User: The target is a metalloregulator ArsR/SmtB family transcription factor from Pseudomonadota.

Target sequence: MGALTDRERAHETARFLKVLANENRLMVLCSLNDGELTVGALHQRVPLSQSALSQHLAVLRREGFVITRREAQTIYYRIAEPRVHQLMPVVCDLFSDPT

Starting nanobody, numbered sequentially along the chain: QVQLQESGGGSVQAGGSLTLSCAASGYTFEDLYFGWFRQAPGKENEGVAAIGRFRFFTTYADSVKGRFTISRDNAKDTVYLRMNSLKPEDTAIYYCASWEIDLDTDRVEYYWGQGTQVTVSS

Computed backbone of the complex, before any changes:
Amino acid sequence: MGALTDRERAHETARFLKVLANENRLMVLCSLNDGELTVGALHQRVPLSQSALSQHLAVLRREGFVITRREAQTIYYRIAEPRVHQLMPVVCDLFSDPT
Amino acid sequence: QVQLQESGGGSVQAGGSLTLSCAASGYTFEDLYFGWFRQAPGKENEGVAAIGRFRFFTTYADSVKGRFTISRDNAKDTVYLRMNSLKPEDTAIYYCASWEIDLDTDRVEYYWGQGTQVTVSS
């Protein structure tokens, strides 16, 4: 099972974009552009309750966009998906405040 | 309902290899995400590897990257974890898991296998 069909590729691409089409998840991913962050650091940057942030992080993790690592008692989130790594700097910069 | 059954666990010497299998039933296999999780004695459950629909993405815990490979065979409704260069620290009960993500509600729904023991002796 090597290459995807054109239809399967379009389906997966549409799913990928659908995950990104959420303002809260976009803020999380833009916050992670420059490296990994703890949940606490993310909470400082994304204006959500802890439970709402946790829910969006679960979606991102289970869609494969982010992964965690544990160091002692601390959990770090980072972008794991290569396509998200490539896309998010462009998206976040493109829709920045106009100059 | 999704049902998952692990097999392929056992005992092996350090440096050895094992391949775990997870047979899935009760659903459309290709629509599901899959992962392997493990729990060592006295430790919390940790994610080991995950694979997306149509094998479009894979992720690995840093501790297993380069040594473990997750794969899926949609024709056989089976997910695999090939474990190479095994270390005593890899000793744990390994669980197959599957999930669905509803992007309209942002809910993740999990299904779990019973687990299979892997023991790596030095």
């Amino acid at each position: 099972m090597g290459a995807l069909t054109d239809r399967e590729r379009a389906h997966e691409t549409a799913r990928f974009l659908k995950v990104l089409a959420n303002e809260n998840r976009l803020m999380v991913l833009c916050s992670l552009n420059d490296g990994e962050l703890t949940v606490g650091a993310l909470h400082q940057r994304v204006p959500l309750s802890q439970s709402a942030l946790s829910q969006h992080l679960a979606v991102l993790r289970r869609e494969g966009f982010v992964i965690t690592r544990r160091e002692a008692q601390t959990i770090y989130y980072r972008i794991a998906e290569p396509r998200v790594h490539q896309l998010m700097p462009v998206v976040c910069d493109l829709f920045s405040d106009p100059t | 309902q999704v049902q998952l059954q692990e097999s392929g666990g056992g005992s092996v010497q350090a440096g050895g290899s094992l391949t775990l299998s997870c047979a899935a039933s009760g659903y459309t296999f290709e629509d599901l995400y899959f992962g392997w999780f493990r729990q060592a004695p006295g430790k919390e459950n940790e994610g080991v590897a995950a694979i997306g629909r149509f094998r479009f993405f894979t992720t690995y815990a840093d501790s297993v990257k380069g040594r473990f490979t997750i794969s899926r065979d949609n024709a056989k409704d089976t997910v695999y974890l090939r474990m190479n260069s095994l270390k005593p620290e890899d000793t744990a009960i390994y669980y197959c898991a599957s999930w669905e993500i509803d992007l309209d509600t942002d809910r993740v729904e999990y299904y779990w296998g019973q687990g299979t023991q892997v023991t790596v002796s030095s």

Expert: All structures and binding effects here are computed, and none has been tested experimentally.

User: What does I101H/D106T in CDR3 do?

Expert: Predicted affinity is much lower. Binder Ile101 rests against target Val59, Arg62 and Glu63, while binder Asp106 forms a salt bridge with target Arg25. The variant has no reliable placement, so lost hydrophobic packing and lost charge are both only possible causes. The starting design remains the current lead.

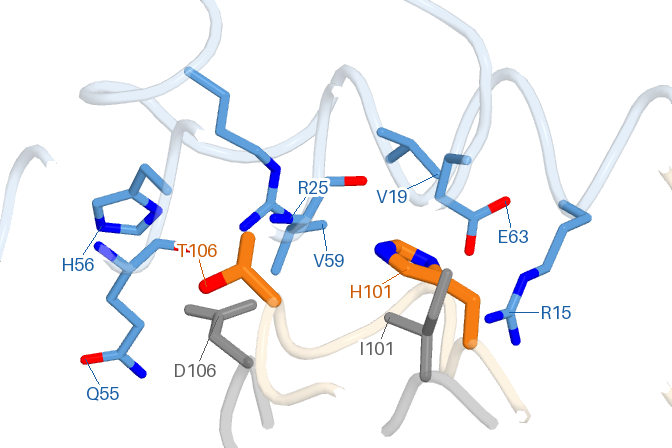
I101H/D106T overlaid on the starting pose near target Arg25 and Val59, with old side chains gray, new ones orange and target residues blue. Dashes in these pictures mark polar contacts in a single prediction; the description keeps to bonds found in a majority of the models.

User: And R55L/I101S?

Expert: Again, predicted affinity is far lower. Binder Arg55 in CDR2 originally touches target Met1. The new arrangement is uncertain, but small, polar serine may cover the patch around target Val59 poorly.

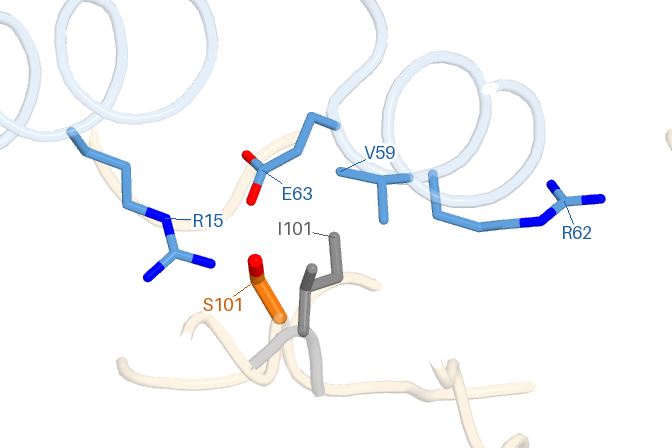
I101S on the starting pose, beside target Val59, Arg62 and Glu63.

User: What about F54L/R55S, both in CDR2?

Expert: This pair has much lower predicted affinity. Binder Phe54 lies against target Leu4, Glu8 and Glu12. Both side chains shrink and a positive charge goes, but without a dependable pose the cause stays open.

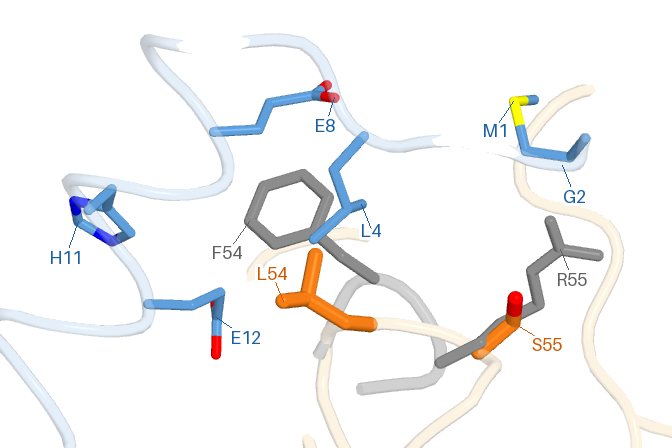
F54L/R55S on the starting pose, near target Met1, Leu4 and Glu12.

User: How does D106E/Y110H fare?

Expert: Predicted affinity falls sharply, and the binding mode is unresolved. Glutamate keeps the charge facing target Arg25 but may be too long. Histidine also shortens binder Tyr110, a CDR3 residue that packs against and hydrogen-bonds to target Arg62.

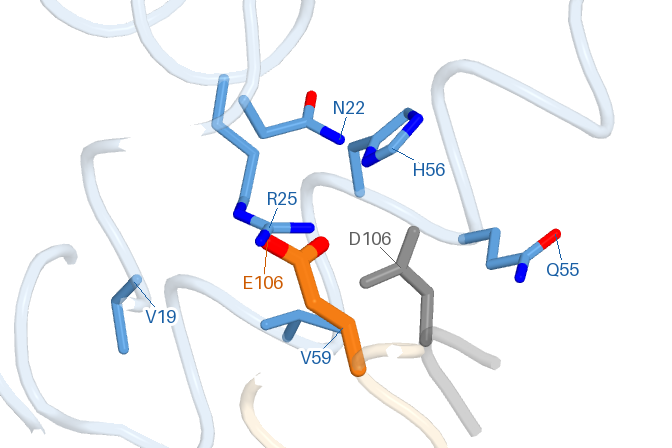
D106E overlaid on the starting pose, with target Arg25 and Gln55.

User: What happens with R53Y/F57Y in CDR2?

Expert: It gives far lower predicted affinity. In the current lead, binder Arg53 hydrogen-bonds to target His11, and binder Phe57 covers target Glu63 and Gly64. The variant cannot be placed reliably, and neither tyrosine can be blamed alone.

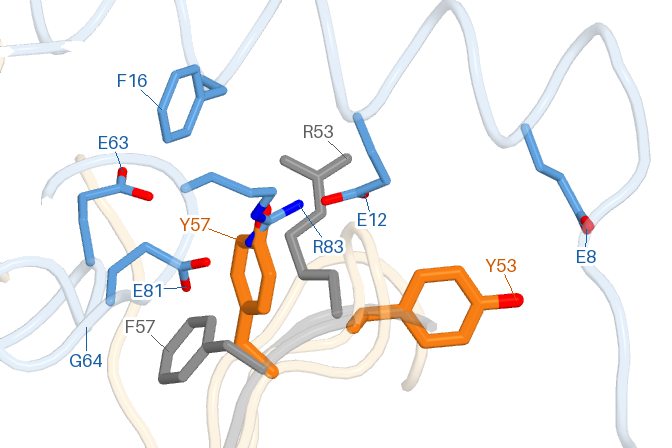
R53Y/F57Y on the starting pose, near target Glu12, Glu63 and Gly64.

User: And Y33R/F56K/L103P, spanning all three loops?

Expert: Predicted affinity is much lower, with no trustworthy pose. Binder Tyr33 hydrogen-bonds to target Arg15 and Glu63, binder Phe56 touches target Leu4 and Glu12, and binder Leu103 lies on target Arg15, Lys18 and Val19. The new charges might disrupt the aromatic contacts, and proline might distort CDR3.

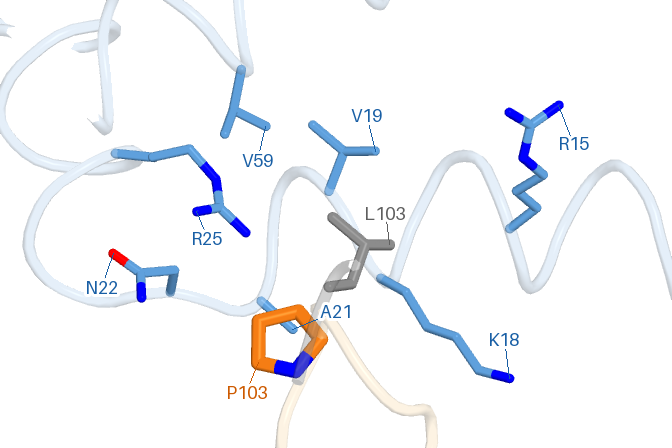
L103P beside target Arg15, Lys18 and Val19.

User: What does F54H/Y110D give?

Expert: Lower predicted affinity. The new contacts are uncertain. Aspartate could in principle pair with target Arg62, but it lacks the ring that binder Tyr110 lays against that residue. The more polar histidine in CDR2 may also contribute.

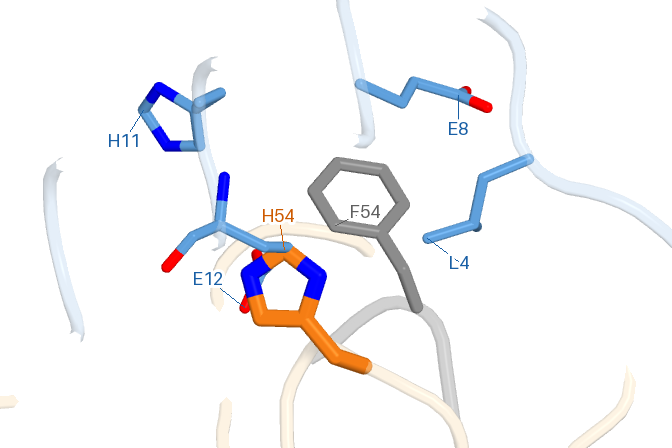
F54H on the starting pose, with target Leu4, Glu8 and Glu12.

User: How about F57L/D106L?

Expert: Predicted affinity is lower here too, so the starting design is still the current lead. No clear pose emerges, but leucine cannot reproduce the salt bridge from binder Asp106 to target Arg25, and it offers less surface than binder Phe57.

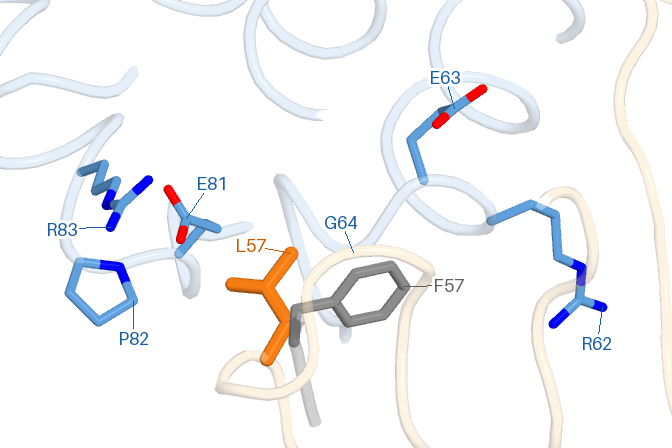
F57L near target Glu63, Gly64 and Glu81.

User: And F54L/I101V?

Expert: Predicted affinity is higher, making this the current lead. Binder Val101 keeps the packing against target Val59, Arg62 and Glu63, and its backbone still hydrogen-bonds to target Arg15. Binder Leu54 retains target Leu4 and Glu12 but leaves Glu8. Hydrogen bonds to target His11 and Arg62 are lost elsewhere, so the contacts do not explain the gain. Still, valine preserves isoleucine's branched, hydrophobic character, which histidine and serine lack.

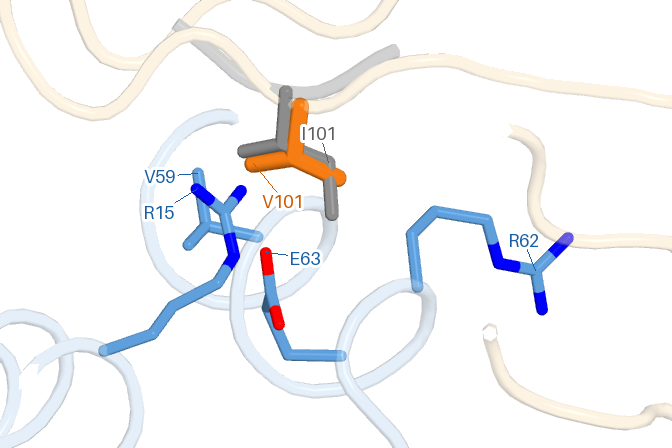
I101V against target Arg15, Val59, Arg62 and Glu63.

User: What does G52Y/F57R do on that background?

Expert: It raises predicted affinity, and both CDR2 substitutions carry forward. Binder Gly52 has no lasting contact, whereas Tyr52 reaches target Glu63 and Gly64. Binder Phe57 only grazes target Glu81, while Arg57 forms a salt bridge with it and hydrogen-bonds to the target backbone at Glu63 and Gly64. Together these gains plausibly outweigh placing a positive charge near target Arg83.

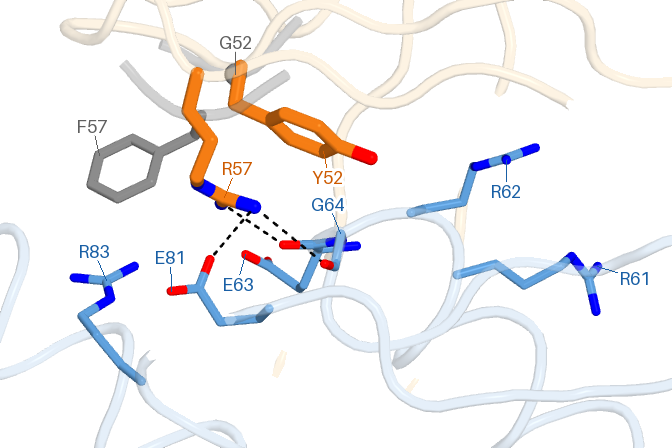
G52Y/F57R with target Glu63, Gly64, Glu81 and Arg83.

User: What about Y33F/L54F/D104E?

Expert: Predicted affinity is lower than the current lead's. Without its hydroxyl, binder residue 33 in CDR1 loses the hydrogen bond to target Glu63, and it also stops touching target Arg62. In CDR3, Glu104 fails to keep Asp104's salt bridge with target Lys18. Either loss could matter, while binder residue 54 touches target Glu12 both before and after.

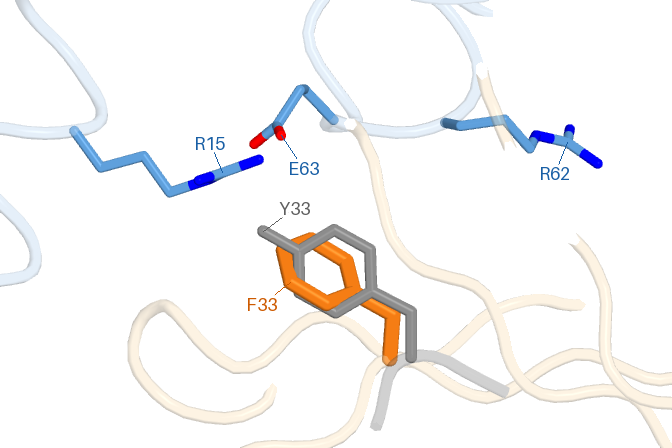
Y33F beside target Arg15, Arg62 and Glu63.

User: How does the round with R55D/R57K/W99R go?

Expert: Predicted affinity drops steeply, leaving no credible placement. Binder Trp99 in CDR3 lies against target Arg62 and hydrogen-bonds to its backbone, so arginine there could bring repulsion. Binder Asp55 likewise puts an acid where Arg55 touches target Glu12, and lysine may not reproduce the hydrogen bonds of binder Arg57.

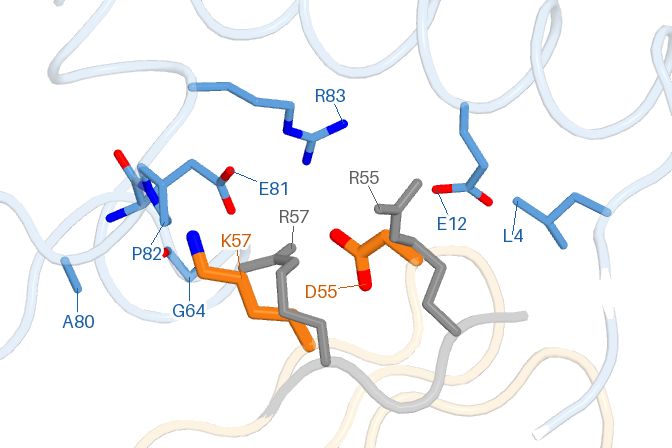
R55D/R57K on the earlier pose, near target Glu12, Glu81 and Arg83.

User: And T59H/L103E?

Expert: Much lower predicted affinity, with the pose in doubt. Binder Thr59 in CDR2 touches target Ile67, where histidine may fit poorly. Although binder Leu103 sits by target Arg15 and Lys18, their nonpolar stems and neighboring Val19 may suit leucine better than an acid.

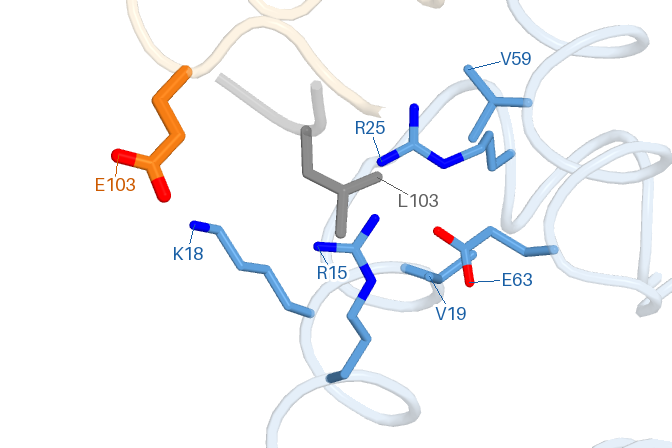
L103E on the earlier pose, among target Arg15, Lys18 and Val19.

User: What comes of E100Y/V108I/E109Y in CDR3?

Expert: Predicted affinity is higher, and this becomes the current lead. Binder positions 100 and 109 make no persistent target contact before or after. Binder Ile108 keeps target Ala58 and Arg62, while target Val59 now meets binder Asp106 instead. Some contacts with target Gln55 and His56 disappear. The contacts offer no clear explanation, though replacing two acids might change the loop's shape.

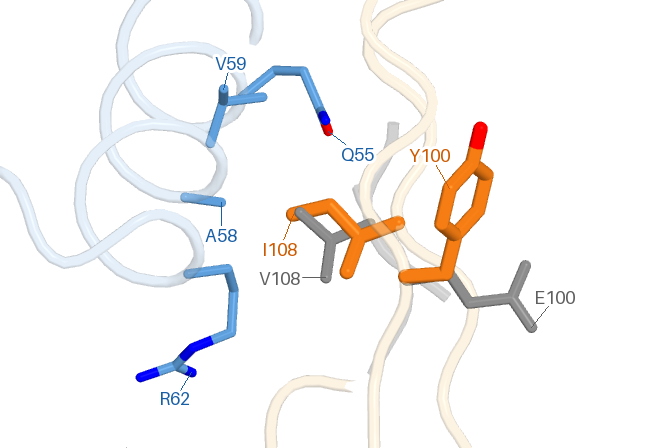
V108I/E100Y with target Ala58, Val59 and Arg62.

User: How about L54G/R57Y?

Expert: The pair has higher predicted affinity and is kept. Binder Tyr57 gives up the salt bridge to target Glu81 but spreads across Gly64, Ala80, Glu81 and Pro82, hydrogen-bonding to Ala80's backbone. It also removes a positive charge near target Arg83. Binder Gly54 barely reaches the target where leucine touched Leu4 and Glu8, and binder Asp31 now meets target His11 and Arg15. Tyrosine's broad fit may help, but its poor showing alongside R53Y suggests that context matters.

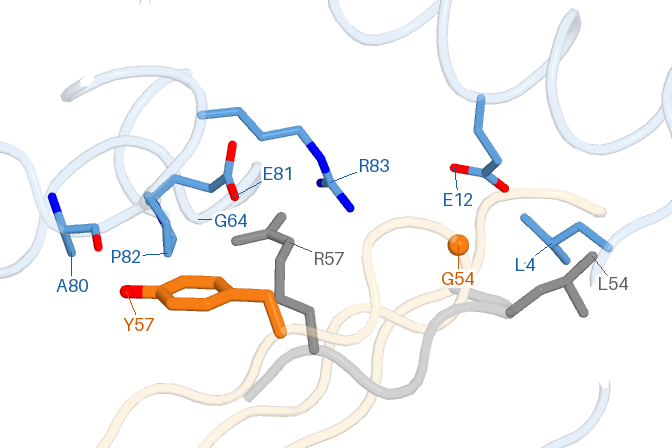
L54G/R57Y near target Leu4, Ala80, Glu81 and Pro82.

User: What does Y57W/Y110F do?

Expert: It lowers predicted affinity. Binder Trp57 still covers target Ala80, Glu81 and Pro82, but its hydrogen bond moves to the backbone of target Gly64, and binder Arg55 stops packing against target Arg83. Binder Phe110 stays on target Arg62. A new salt bridge between framework Glu44 and target Arg70 apparently does not compensate.

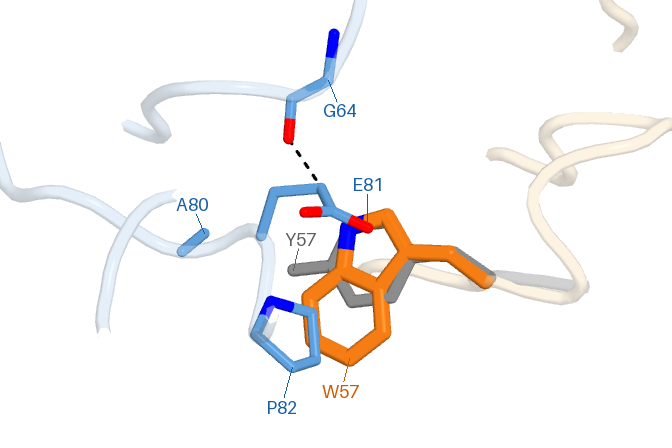
Y57W against target Gly64, Ala80, Glu81 and Pro82.

User: And E30Y/V101E?

Expert: Predicted affinity is far lower, and the placement is unreliable. Binder Glu30 in CDR1 touches target His11 in the current lead. The likelier problem is binder Glu101, which would put a charge where valine meets target Val59 and Glu63, though the pair does not isolate it.

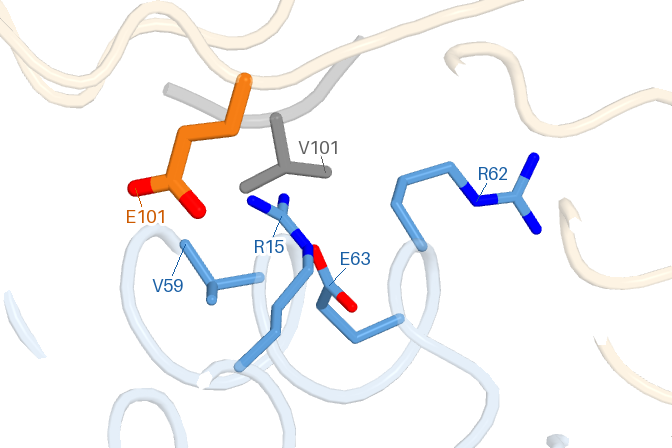
V101E on the earlier pose, beside target Val59 and Glu63.

User: What about Y52T/F56Y?

Expert: This gives much lower predicted affinity. Binder Tyr52 covers target Glu63 and Gly64 and hydrogen-bonds to the backbone of target Arg61, while binder Phe56 touches target Leu4. Neither replacement holds a stable contact, and binder Asp31 loses target His11. Threonine may be too short, and the added hydroxyl may suit the leucine poorly.

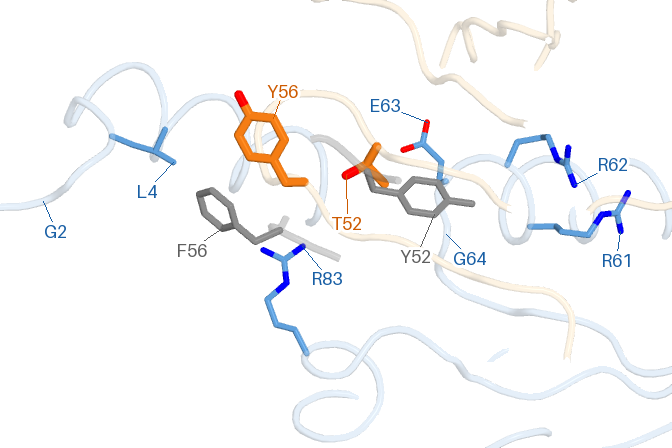
Y52T/F56Y with target Leu4, Arg61, Glu63 and Gly64.

User: Which design is best overall?

Expert: The current lead after L54G/R57Y, whose predicted affinity is far higher than the starting design's. It carries G52Y/F54G/F57Y/E100Y/I101V/V108I/E109Y, and its interface is modeled with confidence.

Final sequence: QVQLQESGGGSVQAGGSLTLSCAASGYTFEDLYFGWFRQAPGKENEGVAAIYRGRFYTTYADSVKGRFTISRDNAKDTVYLRMNSLKPEDTAIYYCASWYVDLDTDRIYYYWGQGTQVTVSS

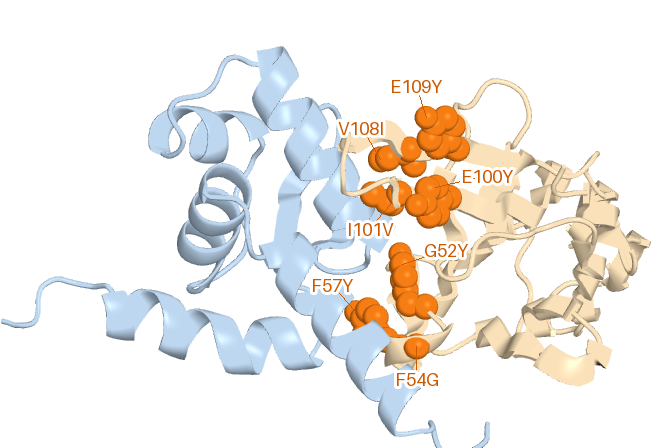
The final complex, with the target pale blue, the binder pale orange and side chains that differ from the start as orange spheres.

User: What does this target want from a binder?

Expert: The predictions favor aromatic and branched hydrophobic side chains around target Ala58 to Gly64, supplied by binder Tyr33, Tyr52, Trp99, Val101, Ile108 and Tyr110. Binder Tyr57 extends that surface to target Ala80 through Pro82, binder Leu103 covers target Val19, and binder Phe56 meets target Leu4. Binder position 54 can do without a large side chain.

Around this core they favor matched charges. Binder Asp31, Asp62, Asp104 and Asp106 pair with target Arg15, Arg78, Lys18 and Arg25, respectively, and binder Arg55 pairs with target Glu63.

On the binder, they disfavor polar residues at 101, proline or glutamate at 103, shrinking Tyr52, and replacing Tyr33, Arg55, Asp106 or Tyr110. Every round combines substitutions, so these preferences for single positions remain inferences.